# Designing a minibinder for a TetR-type protein

The target is a bacterial HTH TetR-type domain-containing protein, possibly represented here by a single domain. Its site is mostly helical, with a nonpolar stretch that includes leucines, valines and a tryptophan, bordered by charged residues.

Target sequence: MTEARRRDANATKAALLRAAGELFTERGFDRATVRDIADLAGVNQSLLFRYFGSKEELFHAVLAIQTRELVAESPAEKVLARTLARMLDEKRDPSSQSSWYAALRSSGHDSAADAIRKQLGEDYIRALISLTDAEDADLRADLVLAWVLGLGMLRSVVGKKPLVDADPQRVAKHVLSAAATLLERLDTDPAS

The binder has 64 residues and meets the site with two helices joined by a loop.

Starting binder sequence: GLTEDEREDLEALLYQFGNLMKSIVKLYIAGGLSPENLARMQAKADEAEEAYEQAQAILEKADQ

This is the structural model for those sequences.
């Protein structure tokens, strides 16, 4: 691939990712259509399918960028707290949280662990593993992640009343305090 | 702070809690939100809630 073609493809991908990020945030996964994303990006929707394959894969690419930015901007000790703050933010569109879980289910991955690792990326997983000297650090990180995702699912998808009605800051504090037993270097302050 | 025994008890509860959360996620991936699958997820959530409440009690006591 020539340098000029690579620059053109990268510019088109960036425009689609920016437009998708805006529309997914504004409307949620379901109401952000491929046509509207392509129109906002100023490109033909056939290029969306060529570069990303599907709306689901574009959504996962947007999430991967957002996760990479969170990890890059955060000390490892704060990564989980900031994930919880985003997950529990009452201003976020509920359909975006539900869309994340629906997209996870439709991703075609053999297991939840594989799907989670692919969406979060290696740097996120490494950040959590780095928070403990325990011999089973990989398992501890996996359990804490399953914990956070399970709580998010119980709150946003199942609608379990104690979690829906609870103060988000209090929920985050309890989760972080408990998780610090498994990941001893974890920052337990949810306000950071 | 936590005594050695309290830390060991807390760690065991958190392993149990994590494994129950893992089961809930697995149930969702496999069966979605059918009424039968929701009931299974809810039963696991109730077990996880008990483990979480015991872990919380240990942590709250340690803060006093």

All structures and binding effects described here are computed predictions, not measurements. Each candidate is made from the current lead, initially the starting design, and compared with it.

## 1. V25S and L38T

Binder Val25, in the first helix, rests on target Ala112, and binder Leu38, in the second, on target Val158. Together, V25S and L38T are expected to reduce affinity, so the lead stays. No reliable pose emerges. Small hydroxyl-bearing side chains probably cover these nonpolar spots less well.

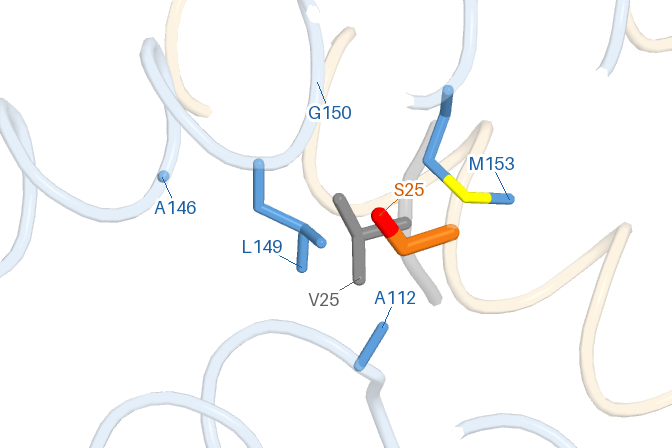
V25S near target Ala112, Leu149 and Met153, with the old side chain gray, the new one orange and target residues blue. Dashes in these pictures mark polar contacts in a single prediction; the text counts only contacts that most of the models share.

## 2. Y15L, N19V, M41Y and Y52L

In the binder's first helix, Tyr15 hydrogen-bonds to target Asp136 and Arg140 and lies against Leu143 and Leu182, while Asn19 grazes Leu143. In its second, Met41 meets target Met153 and Tyr52 meets Trp147. The candidate is predicted to bind worse, with an uncertain placement, and is dropped. Leucine cannot supply Tyr15's hydroxyl, one plausible cause among the four substitutions.

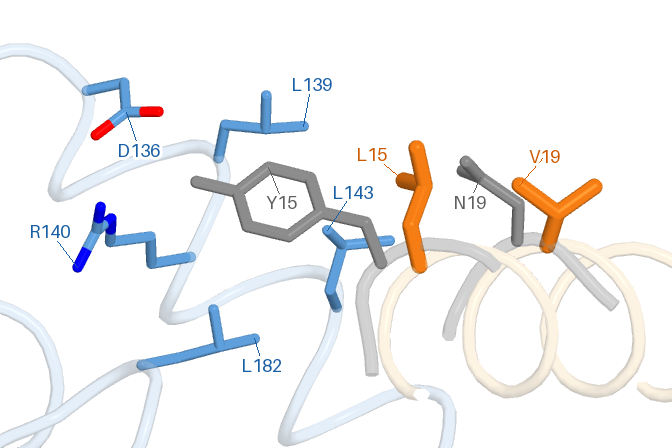
Y15L and N19V near target Asp136, Arg140, Leu143 and Leu182.

## 3. M21D and E49R

Binder Met21 lies across target Trp147, Gly150 and Leu154, and binder Glu49 forms a salt bridge with target Lys160. This pair is expected to reduce affinity sharply and is set aside. No dependable complex is modelled. Burying aspartate in a nonpolar patch is likely costly, and arginine may also repel Lys160.

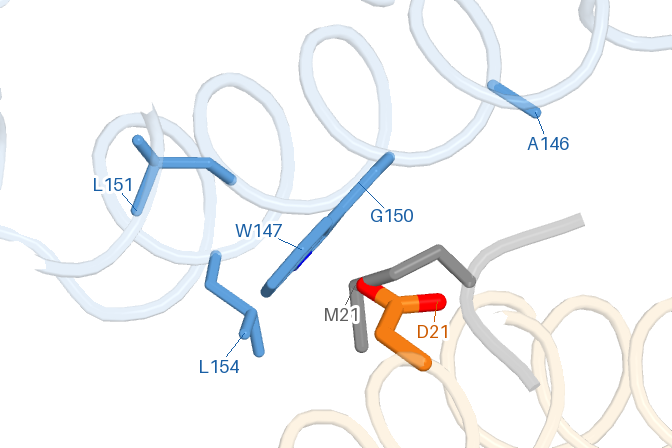
M21D near target Trp147, Gly150 and Leu154.

## 4. F17Y and K26P

Both positions lie in the binder's first helix: Phe17 leans on target Trp147, whereas Lys26 has no consistent partner. Binding is predicted to be worse, leaving the lead unchanged and the candidate's pose unresolved. Proline lacks the backbone NH that a helix needs, so it could do harm without touching the target. The added tyrosine hydroxyl may also contribute.

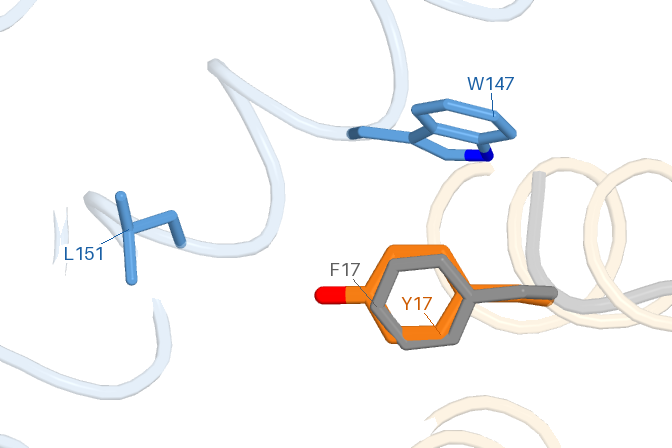
F17Y beside target Trp147 and Leu151.

## 5. F17Y, G31D, D46K and E49I

Besides Phe17 on target Trp147, this candidate alters binder Gly31, which brushes target Arg105, and binder Asp46 and Glu49, both salt-bridged to target Lys160. It is predicted to bind worse and is not kept. Its position on the target is unclear. Removing both acids and putting a lysine near Lys160 may turn attraction into repulsion, although F17Y is again a suspect.

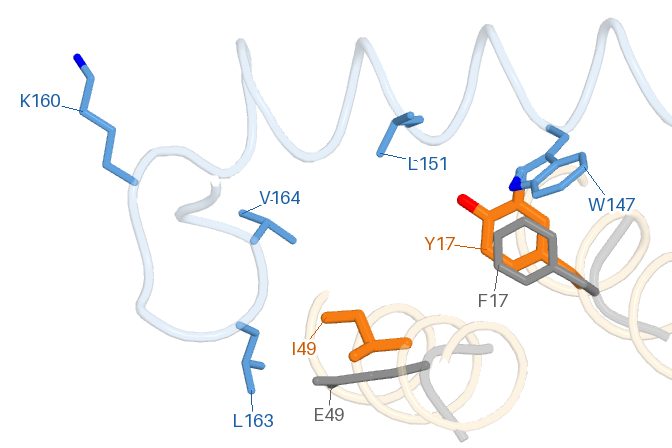
F17Y and E49I with target Trp147, Leu151 and Lys160.

## 6. L33R and D46Y

Leu33, in the binder's loop, touches target Val157, and binder Asp46 pairs with target Lys160. Predicted affinity is about the same, so the lead stands.

Arg33 still lies against Val157 and adds a hydrogen bond to target Ser98, while Tyr46 finds no lasting partner. Elsewhere, binder Val25, Tyr28 and Met41 gain contacts with target Leu149, Val157 and Val158 respectively, and binder Leu14 leaves target Leu182. The gains may offset the lost salt bridge.

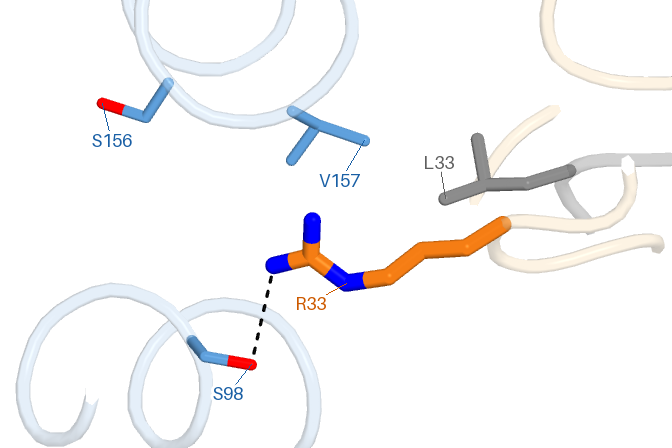
L33R near target Ser98 and Val157.

## 7. N19L

Binder Asn19 only skims target Leu143. Replacing it with leucine is expected to leave affinity essentially unchanged, and the lead remains. Leu19 settles against Leu143, and binder Val25 and Tyr28 reach target Leu149 and Val157. The leucines are chemically well matched, but the contacts do not explain why no benefit follows.

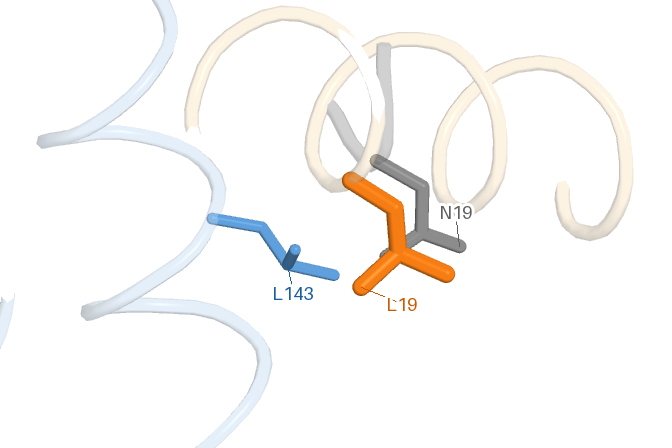
N19L beside target Leu143.

## 8. L10F and E49D

Binder Leu10, early in the first helix, sits on target Thr181, and binder Glu49 reaches target Lys160. These conservative-looking substitutions are expected to reduce affinity and are discarded. The model gives no trustworthy pose. Phenylalanine may crowd Thr181, or the shorter aspartate may fall short of Lys160.

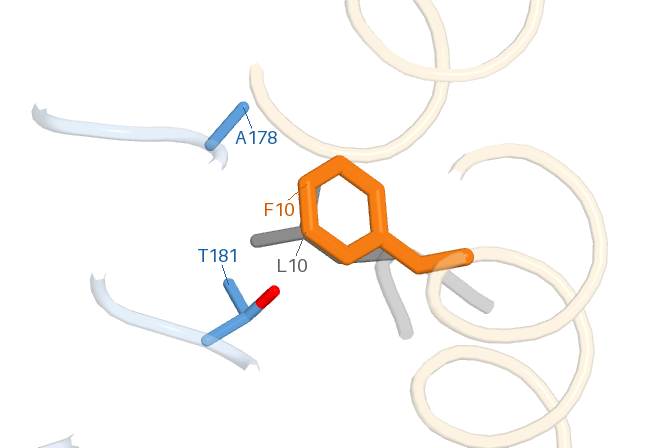
L10F near target Ala178 and Thr181.

## 9. Y28E and A30Y

Near the end of the binder's first helix, Tyr28 nestles against target Tyr101, Arg105 and Met153, and its backbone hydrogen-bonds to Arg105. Binder Ala30 makes only glancing contact with that arginine. The candidate is predicted to bind worse, has no clear pose and is rejected. Glutamate might pair with Arg105 but probably cannot replace the ring's broad surface. The bulk of Tyr30 could also interfere.

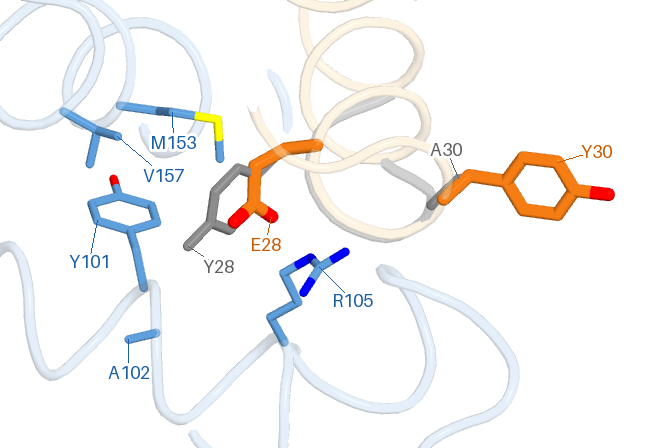
Y28E and A30Y laid onto the earlier design's pose, near target Tyr101, Arg105 and Met153.

## 10. M21P

Only binder Met21 changes, in the middle of the first helix, where it covers target Trp147, Gly150 and Leu154. Proline is predicted to bind far worse and is not carried forward. No credible pose remains. It probably both distorts the helix and removes a long nonpolar side chain, which the earlier aspartate also lacked.

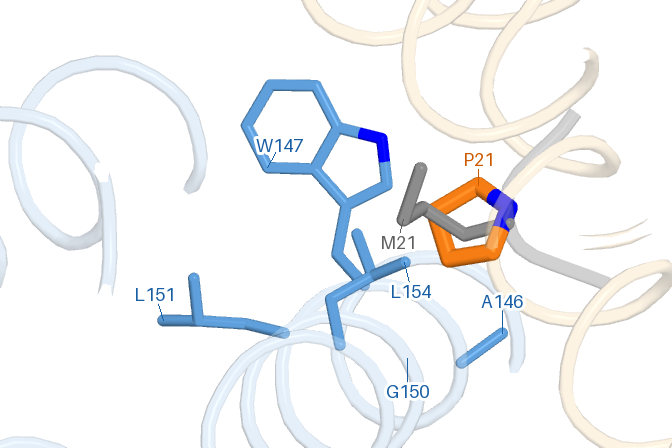
M21P near target Trp147, Gly150 and Leu154.

## 11. L10N

Binder Leu10 makes a nonpolar contact with target Thr181. With asparagine there, predicted binding is comparable, and the lead is retained.

Asn10 hydrogen-bonds to Thr181, whose methyl and hydroxyl groups can plausibly suit either kind of partner. Binder Met21 shifts from target Leu154 to Leu151, binder Tyr52 gains a hydrogen bond to target His174, and binder Leu14 loses target Leu182.

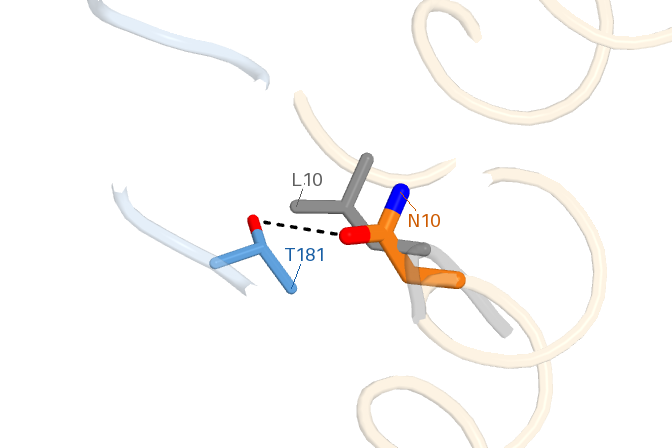
L10N beside target Thr181.

## 12. N19L, Y28F, Y52F and L59E

Binder Asn19 grazes target Leu143, and binder Tyr28 sits among target Tyr101, Arg105 and Met153. In the binder's second helix, Tyr52 touches target Trp147 and Leu59 touches Ala178. The combination is expected to enhance affinity, and all four substitutions enter the current lead.

Phe28 preserves the tyrosine's contacts, suggesting that the hydroxyl is dispensable. Phe52 now rests on target His174 and Ala178, while Glu59 only brushes Ser177, Ala178 and Thr181. Leu19 lies on Leu143, and binder Val25 gains target Leu149. Since N19L alone was neutral, the others probably contribute, but none can be singled out.

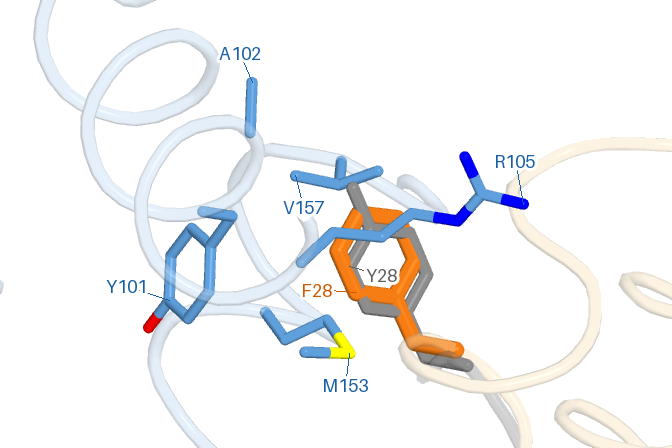
Y28F among target Tyr101, Arg105 and Met153.

## 13. K22Q

Binder Lys22, in the first helix, forms a salt bridge with target Asp142 and lies against Ala146. The glutamine candidate is predicted to bind better and becomes the current lead.

Gln22 keeps Ala146 but gives up the salt bridge, and binder Val25 loses target Leu149. The contacts alone do not account for the gain. Perhaps a neutral amide is easier to bury partly here than a charged amine.

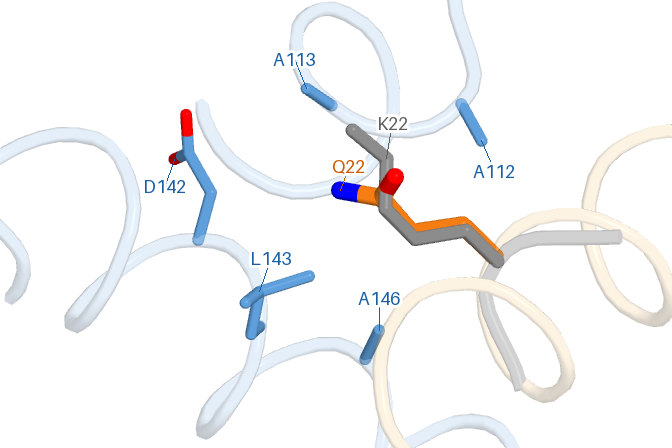
K22Q near target Asp142, Leu143 and Ala146.

## 14. I24F and Q42E

In the current lead, binder Ile24 touches target Leu154, while binder Gln42, in the second helix, lightly contacts target Val158 and Lys160. These substitutions are expected to enhance affinity, and both are adopted.

Phe24 spreads over target Gly150, Met153 and Leu154, and Glu42 rests on Val158. Binder Gln22 gains target Ala112, while binder Met21 and Met41 lose target Leu151 and Met153 respectively. Glycine has no side chain, so the ring may fill a hollow above it. Glu42 could also help through its charge, though it forms no salt bridge with Lys160.

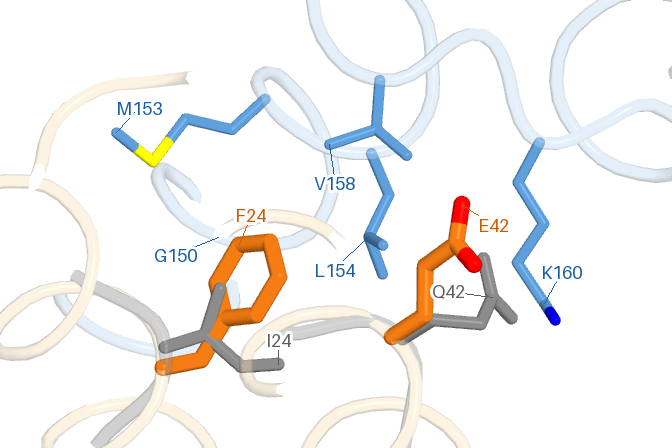
I24F and Q42E with target Gly150, Met153, Leu154, Val158 and Lys160.

## 15. Q22M and F28M

Binder Gln22 now touches target Ala112, Leu143 and Ala146, and binder Phe28 lies against target Tyr101, Arg105 and Met153. With methionine at both, the candidate is predicted to bind much worse, so the lead holds. Its pose is undetermined. A flexible chain may be a poor substitute for the flat ring, and losing Gln22's amide may matter too.

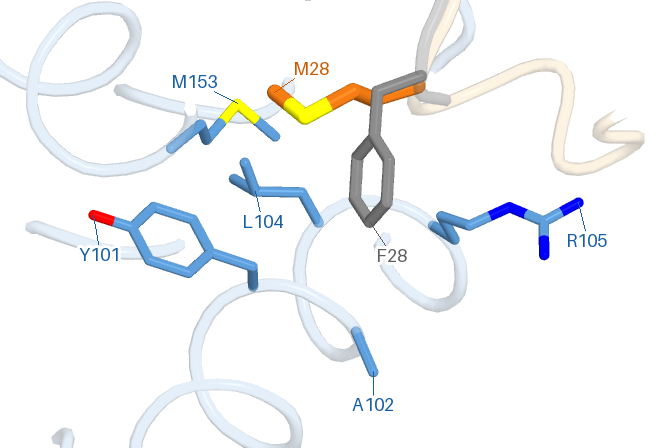
F28M laid onto the earlier design's pose, near target Tyr101, Arg105 and Met153.

## 16. G18M and Q22M

Binder Gly18 just reaches target Leu143, Ala146 and Trp147, one helical turn from binder Gln22 on target Ala112, Leu143 and Ala146. The pair is expected to reduce affinity greatly and is abandoned. No convincing complex forms in the model. Glycine probably lets the helices approach closely, leaving little room for methionine. However, Q22M is shared with the previous candidate and could explain both losses.

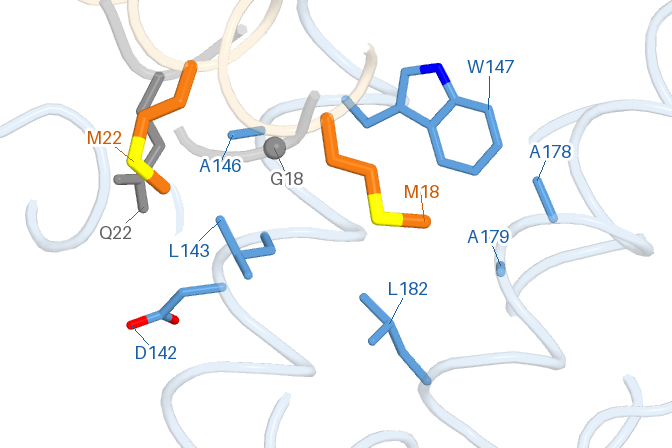
G18M and Q22M near target Leu143, Ala146 and Trp147.

## 17. L19Y, Q22F, F28L and Q56E

Binder Leu19 and Gln22 share target Leu143, with Gln22 also touching Ala112 and Ala146. Binder Phe28 contacts target Tyr101, Arg105 and Met153, and binder Gln56, in the second helix, hydrogen-bonds to target His174. Predicted binding is far worse, with no reliable pose, and the lead is kept. New rings may crowd Leu143, leucine may underfill Phe28's place, and Glu56 lacks glutamine's hydrogen-bond donor. These effects cannot be separated.

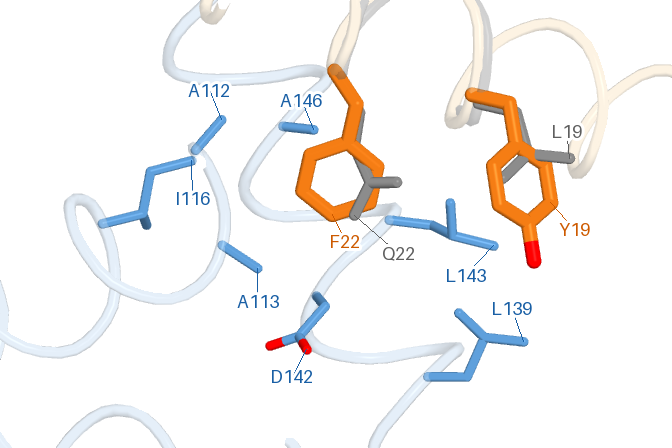
L19Y and Q22F near target Ala112, Leu143 and Ala146.

## What the predictions favor

The best design is candidate 14, carrying N19L, K22Q, I24F, Y28F, Q42E, Y52F and L59E. It is predicted to bind far better than the start, with a confidently modelled interface.

Final binder sequence: GLTEDEREDLEALLYQFGLLMQSFVKLFIAGGLSPENLARMEAKADEAEEAFEQAQAIEEKADQ

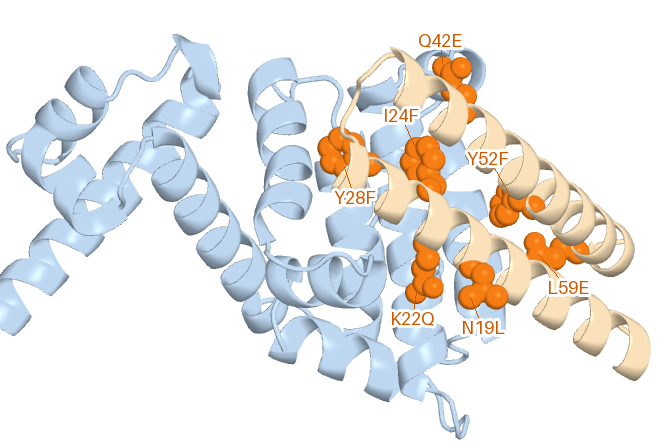
The final complex, with the target pale blue, the binder pale orange and side chains that differ from the start as orange spheres.

The predictions favor an unbroken first helix with a largely nonpolar face. Binder Leu14, Phe17 and Met21 gather around target Trp147, Phe24 covers target Gly150, Met153 and Leu154, and Val25 meets target Ala112. An aromatic ring at binder position 28 appears to suit target Tyr101 and Arg105. Nearer target Leu143 and Ala146, the favored binder keeps tiny Gly18 and neutral, polar Gln22. Its second helix adds Leu38 on target Val158 and Phe52 on target His174 and Ala178.

Polar contacts border this core: binder Glu11 with target Arg140, Tyr15 with Asp136 and Arg140, Asp46 with Lys160, and Gln56 with His174. Binder positions 10, 33 and 46 tolerate some variation, and the preference for Gln22 shows that a salt bridge is not automatically an advantage.

The predictions argue most directly against proline at binder position 21. More tentatively, because the substitutions came in groups, they disfavor charge in the nonpolar core, bulky nonpolar residues at binder positions 18 and 22, loss of the ring at 28, and positive charge facing target Lys160.